User: The target is an MbtH family NRPS accessory protein from Streptomyces: MSEQTTEARYVVVINDEEQYSVWAAGRAVPAGWHTTGHEGTREECLEHIGRVWTDMRPRSLRQAMGDA

The starting nanobody, numbered sequentially like the target, is: EVQLVESGGGLVQAGGSLRLSCVASGIEYGLLTMAWYRQPPGNERDWVATIIGKKTQYADSVKGRFTVSRDNAKNTLYLQMNSLEPEDTATYYCWDILGDIWGQGTLVTVSS

In silico complex, binder last:
């Protein structure tokens, strides 16, 4: 099964504030960020993020507001 | 080098509107995950909104009054601020979250 295309490949990354972004596959992830394991085209990664990142407030803010 | 430059701030009466711009340079990934923050005088910066792709979320204090949009061809992020209140007075910053790059800020003063 071929999942690769001629288009550039990206990975979904996450930081300690549970914020998401897209990063080029195969390159070292910036300090403070980690891969989530999801890989695809730019649009596939954006679709994934749109599905999983339901509360875009930084984690520290959510804890200060929601837990109080 | 990556740079973000905010503009569009100024003095406005309560009830008024302003549109802020954040122009990015040196970034080829098209403003993937960006945020607006604001720092009221003498206070810490507060989260205003985050955008990735076409998805946005706003702080409750600005929901319904502020709208984020972007023009990828111009590498520009916008903040449309309507129904401004004196408590909206702050220096407004855009932030490239992944690159950890902040702009210099643009001052908005809302008078009563």
């Amino acid at each position: 099964m071929s999942e690769q295309t001629t288009e550039a490949r990206y990975v979904v990354v996450i930081n300690d504030e549970e914020q998401y972004s897209v990063w080029a596959a195969g390159r070292a992830v910036p300090a403070g960020w980690h891969t989530t394991g999801h890989e695809g085209t730019r649009e596939e990664c954006l679709e994934h993020i749109g599905r999983v990142w339901t509360d875009m407030r930084p984690r520290s803010l959510r804890q200060a507001m929601g837990d109080a | 080098e990556v740079q973000l430059v905010e503009s569009g701030g100024g003095l406005v009466q309560a009830g008024g509107s302003l549109r802020l711009s954040c122009v990015a340079s040196g970034i080829e990934y098209g403003l993937l995950t960006m945020a607006w923050y604001r720092q009221p005088p003498g206070n810490e910066r507060d989260w205003v909104a985050t955008i990735i792709g076409k998805k946005t979320q706003y702080a409750d204090s600005v929901k319904g009054r502020f709208t984020v949009s972007r023009d990828n061809a111009k590498n520009t992020l916008y903040l449309q601020m309507n129904s401004l209140e004196p408590e909206d007075t702050a220096t407004y910053y855009c932030w490239d979250i992944l690159g950890d790059i902040w702009g210099q800020g643009t001052l908005v003063t809302v008078s009563s």

All structures and binding outcomes here are computed predictions, with nothing measured in an assay.

What does L98G do in the nanobody's CDR3?

Reply: L98G is a poorer predicted binder. Binder L98 rests against target S21, W23, P30 and W33, whereas the glycine variant has no reliable pose. Removing the side chain probably leaves this largely hydrophobic patch uncovered. The starting design remains the parent, which changes only when a round improves on it.

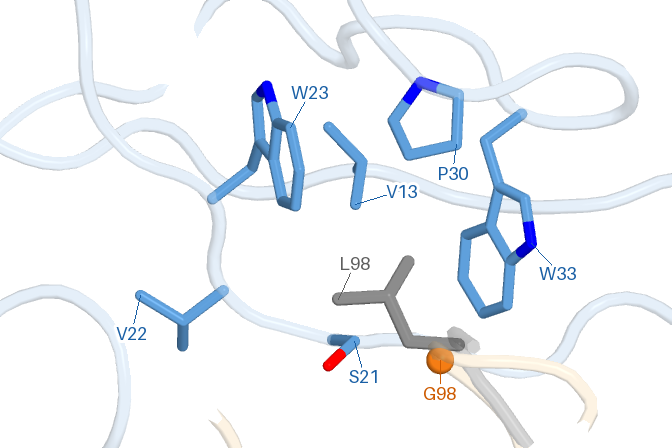
L98G is laid onto the parent's pose near target W23, P30 and W33, with the old side chain gray, the new orange and target residues blue. The close-ups each come from a single predicted structure, whose polar contacts are dashed; some don't hold up in repeat predictions, and the text doesn't count them.

User: What about I52M in CDR2?

Reply: It gives a poorer predicted binder. Methionine keeps isoleucine's contacts with target L46, I49 and W53 and adds S21, while binder Y29 reaches target Y10 and A24. The contacts don't explain the decline, though the more flexible methionine may cost more to hold in place.

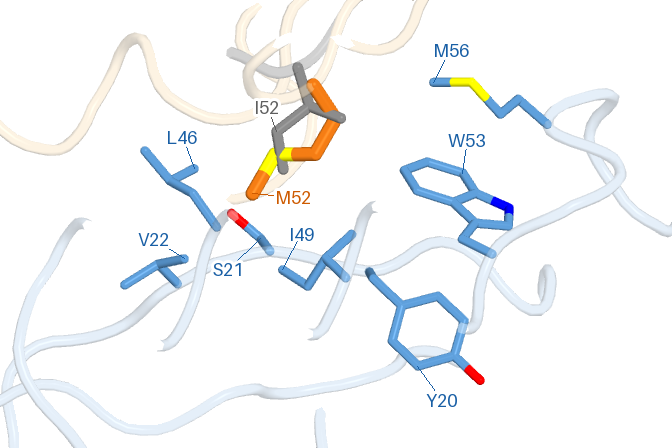
I52M is shown with target S21, L46, I49 and W53.

User: And Q57W, also in CDR2?

Reply: This variant is a poorer predicted binder. Glutamine hydrogen-bonds to target D55 and the M56 backbone; tryptophan instead lies against target I49, G50 and M56. The pose shifts, separating binder T33 from target Y20 and W53, and binder W47 from target R57. Bulk seems a poor trade for those polar links.

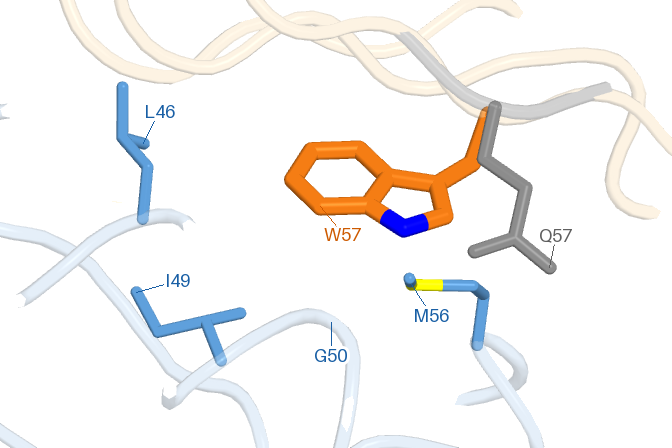
Q57W appears near target I49, G50 and M56, with the parent laid onto the new pose.

User: Does G30N in CDR1 matter?

Reply: Predicted binding is essentially unchanged, so the parent stays. Both residues only graze target R42.

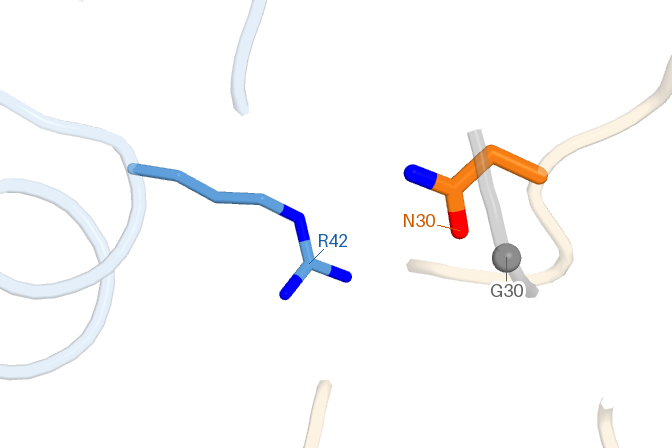
G30N is shown beside target R42.

User: How does T33V in that loop fare?

Reply: The result is a poorer predicted binder. Binder T33 hydrogen-bonds to target S21 and the Y20 backbone and touches W53, while the valine variant cannot be placed reliably. Valine is similar in shape but has no hydroxyl, suggesting that the polar group matters.

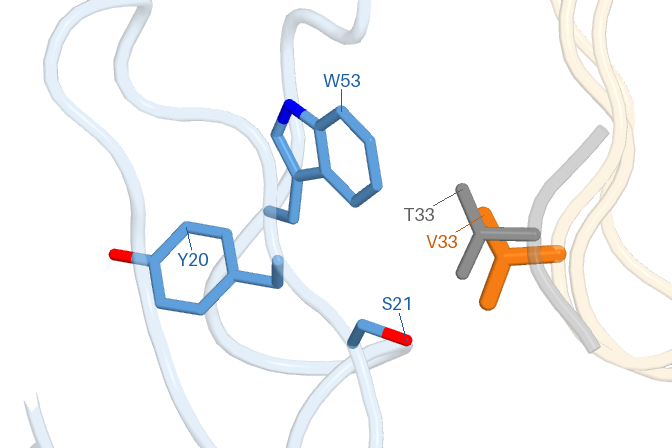
T33V is shown with target Y20, S21 and W53.

User: What comes of E28A?

Reply: It is a comparable predicted binder and is not kept. Neither residue at this CDR1 position makes lasting contact with the target.

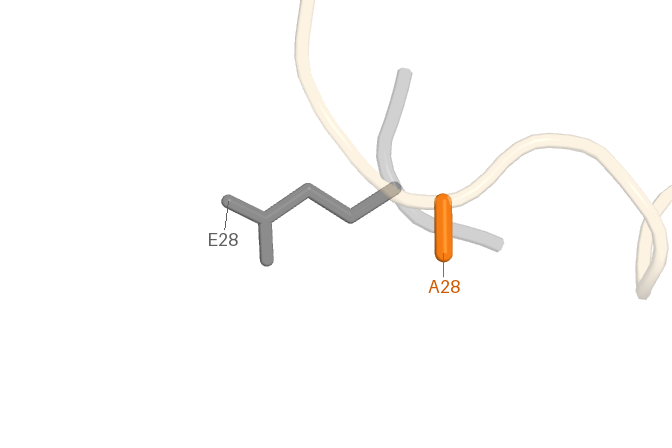
E28A is shown with no target residue near enough to draw.

User: What about L32R, further along CDR1?

Reply: Predicted binding stays about level, leaving the parent in place. Leucine's contact with target V22 gives way to arginine brushing S21 and W23, and binder K55 settles against target W53. These changes may offset each other.

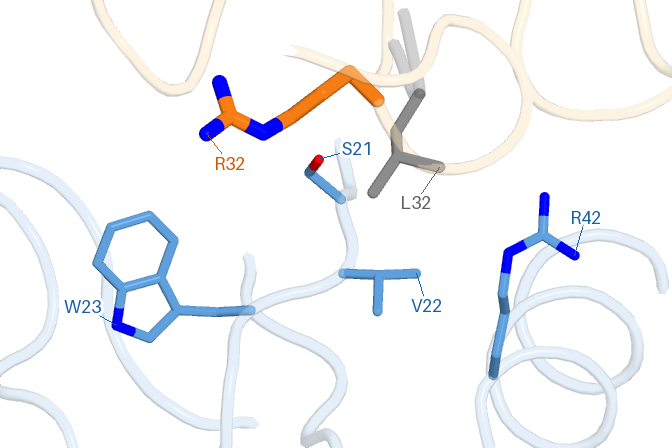
L32R appears among target S21, V22 and W23.

User: What happens with I51H+I52K in CDR2?

Reply: The pair makes a far poorer predicted binder. In the parent, I51 only skims target M56, while I52 nestles against target L46, I49 and W53; the variant has no dependable pose. A charge in that hydrophobic patch is a plausible cause, but neither substitution is tested alone.

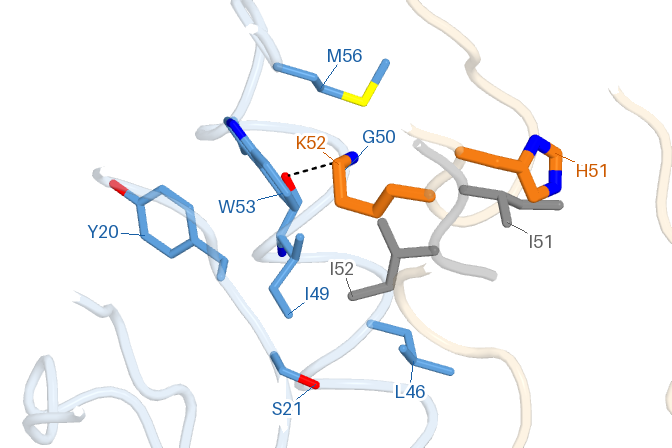
I51H+I52K is shown with target L46, I49, W53 and M56.

User: And Y29D+G53D, across CDR1 and CDR2?

Reply: This is an equivalent predicted binder, so neither is carried forward. Binder Y29 has no steady partner, but D29 forms a salt bridge with target R27, and binder D53 meets target L46 more fully than glycine does. The cost of stripping water from the aspartates may cancel those gains.

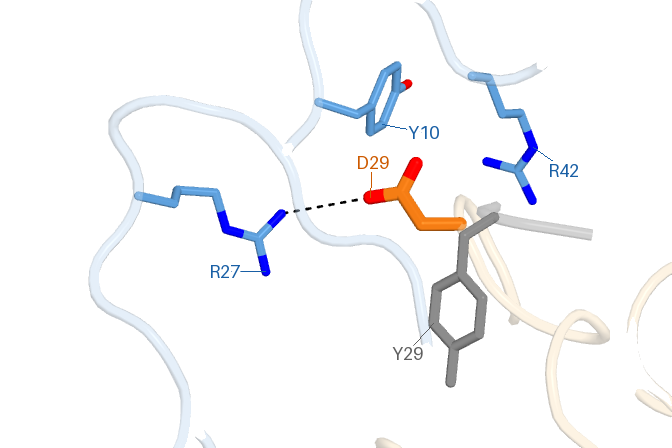
Y29D is shown with target Y10, R27 and R42.

User: What does I97Y do in CDR3?

Reply: It yields a poorer predicted binder. Isoleucine sits against target Q19 and W33, and with tyrosine the pose becomes uncertain. The ring may be too large for the space.

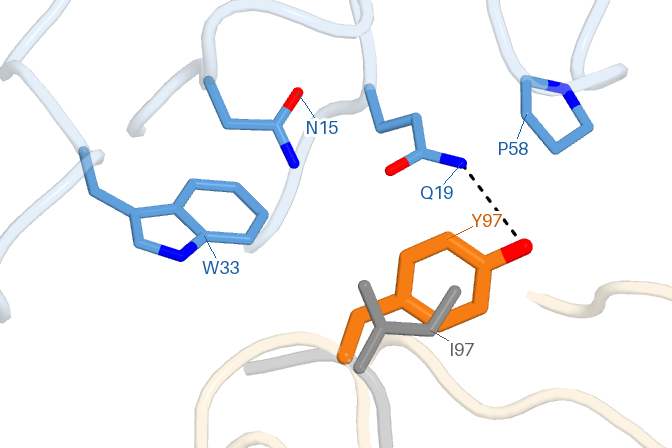
I97Y appears near target N15, Q19 and W33.

User: What does I97A do there?

Reply: I97A is a better predicted binder and becomes the parent. Alanine still touches target W33 and adds a hydrogen bond to it through its own backbone, while binder W95 takes over the contact with target Q19. Given the tyrosine result, a small side chain probably lets the loop seat more closely.

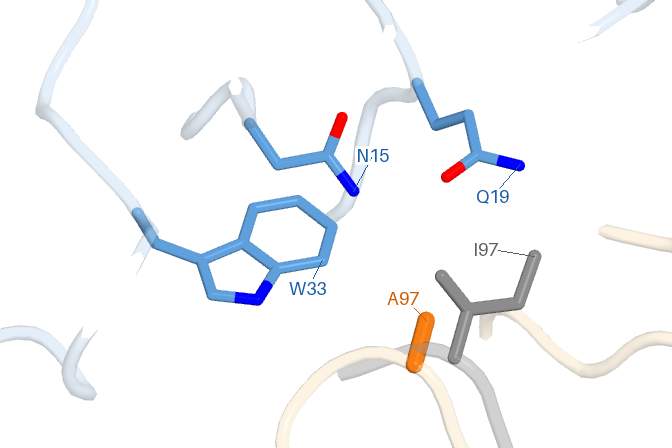
I97A appears near target N15, Q19 and W33.

User: How about T33P on this parent?

Reply: That is a far poorer predicted binder. Threonine's links to target Y20, S21 and W53 give way to an unresolved pose. Like valine, proline lacks the hydroxyl; it also removes the backbone NH and may distort the chain.

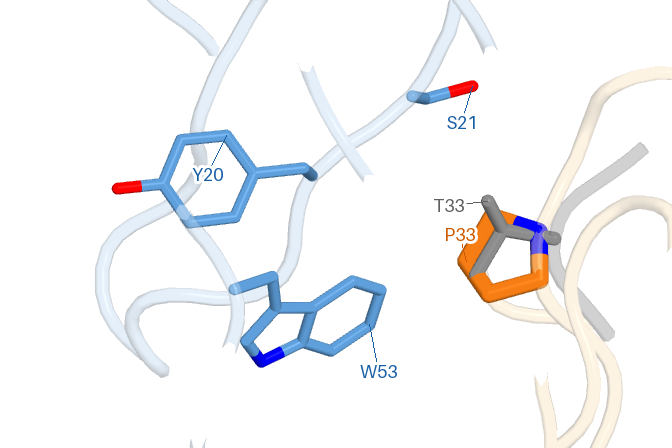
T33P is shown with target Y20, S21 and W53.

User: And L98P?

Reply: L98P makes a better predicted binder and is carried forward. Proline keeps target W23 and W33, leaves S21, and gains V13 and P30 relative to the parent. Binder A97 loses its backbone hydrogen bond, but binder Y37 now hydrogen-bonds to target Q19, and binder W95 and D100 engage target W33. Unlike glycine, proline offers a nonpolar ring and stiffens the loop, which may position its neighbours.

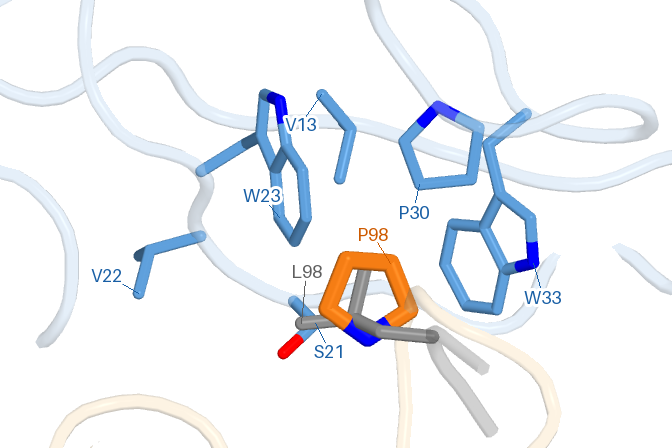
L98P is shown among target V13, W23, P30 and W33.

User: What follows from K55Y+D100Q, in CDR2 and CDR3?

Reply: Together they give a poorer predicted binder. Binder K55 hydrogen-bonds to the target W53 backbone and touches M56, whereas tyrosine lies against target G50. Binder D100 hydrogen-bonds to target W33, which glutamine hardly reaches. Elsewhere, CDR1 contacts rearrange and binder Q57 loses its bond to target D55. Lost hydrogen bonds may be responsible, through either substitution or both.

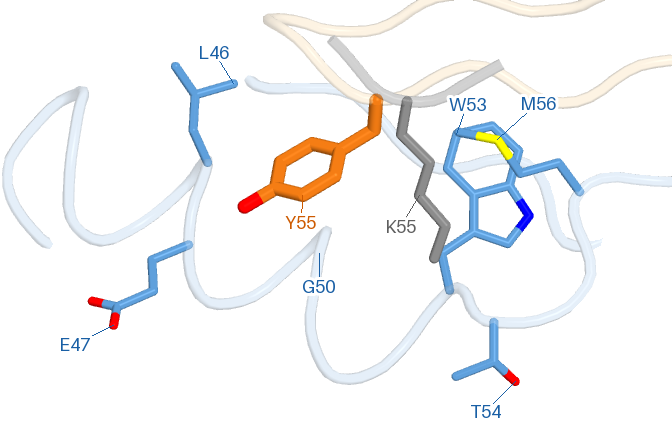
K55Y appears with target G50, W53 and M56.

User: What about Q57K+A97L?

Reply: This round produces a far poorer predicted binder. Lysine touches target M56 and R57 but lacks glutamine's hydrogen bonds to D55 and M56. Leucine keeps target W33 and adds Q19, while binder Y37 loses its bond to Q19 and binder K55 its bond to target W53. Both missing polar links and crowding could contribute.

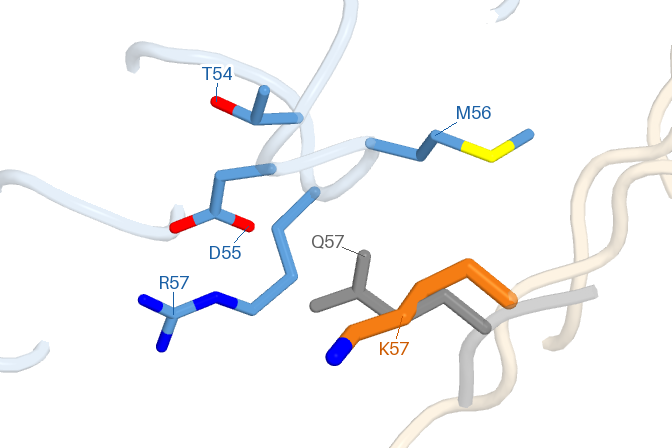
Q57K is shown with target D55, M56 and R57.

User: How does Y29D+P98L fare?

Reply: It is a much poorer predicted binder. In this parent, Y29 leans on target Y10 and W23; aspartate instead makes a backbone hydrogen bond to target R42. Leucine trades proline's contacts with target V13 and P30 for S21, and binder D100 loses its bond to target W33. The L98P round suggests that the reversal hurts, though Y29D may add to the damage.

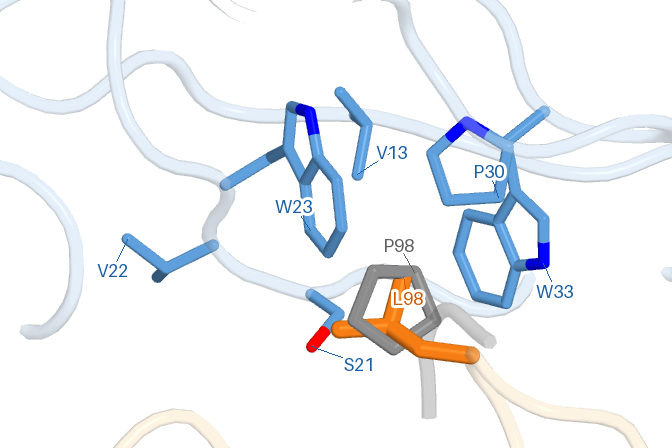
P98L appears among target V13, S21, W23, P30 and W33.

User: And L32Y+T50V, in CDR1 and CDR2?

Reply: The pair is a better predicted binder and is kept. Binder Y32 contacts target V22 and W23, where leucine meets V22 and L46, and binder V50 touches target M56, where threonine meets W53. Binder L31 gains target Y10 and R42, and binder T33 now bonds to target S21 through its backbone instead of its side chain. A closer nonpolar fit is plausible, but the credit cannot be divided.

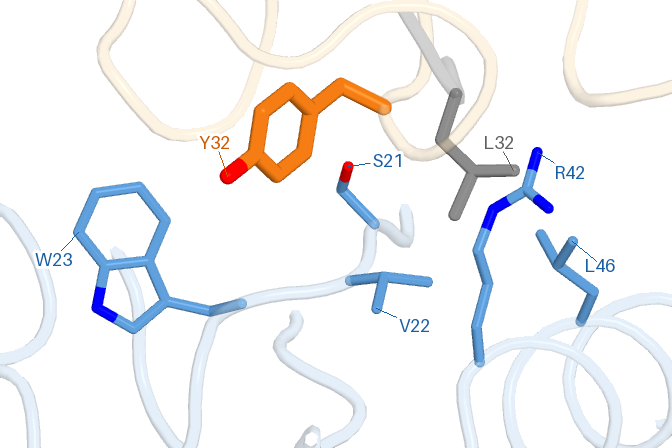
L32Y is shown with target V22, W23 and L46.

User: Which design is best overall?

Reply: The one carrying L32Y+T50V+I97A+L98P, a far better predicted binder than the start, with a confidently modelled interface: EVQLVESGGGLVQAGGSLRLSCVASGIEYGLYTMAWYRQPPGNERDWVAVIIGKKTQYADSVKGRFTVSRDNAKNTLYLQMNSLEPEDTATYYCWDAPGDIWGQGTLVTVSS

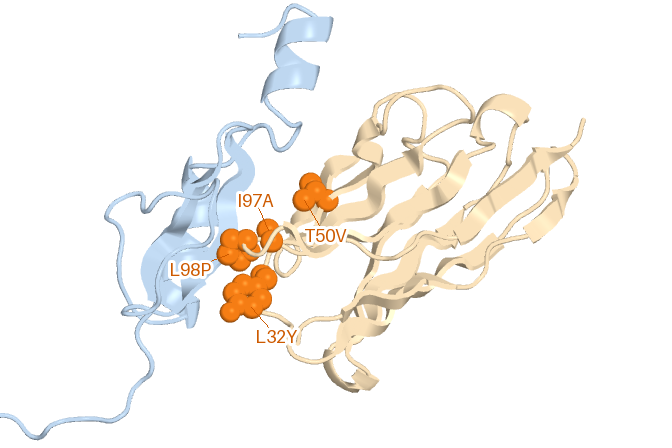
The final complex shows the target in pale blue and the binder in pale orange, with side chains changed from the start as orange spheres.

User: What does this target want from a binder?

Reply: The predictions favor compact nonpolar residues in CDR3: a small A97 against target W33, and a rigid P98 against target V13, W23, P30 and W33, supported by binder W95 and D100. They also favor branched, hydrophobic I52 against target L46, I49 and W53, and aromatic Y32 with nonpolar V50 as a pair. Binder framework W47 covers target R57, P58 and L61, though it is never varied.

The favored polar anchors are binder T33, bonding to target Y20 and S21, and binder Q57, bonding to target D55 and M56. Binder Y37 and K55 add further hydrogen bonds.

On the binder, the predictions argue against bulk at 97, glycine at 98, methionine at 52, tryptophan at 57, and valine or proline at 33. Lysine at 52 or 57 is also suspect, although that evidence comes only from paired substitutions.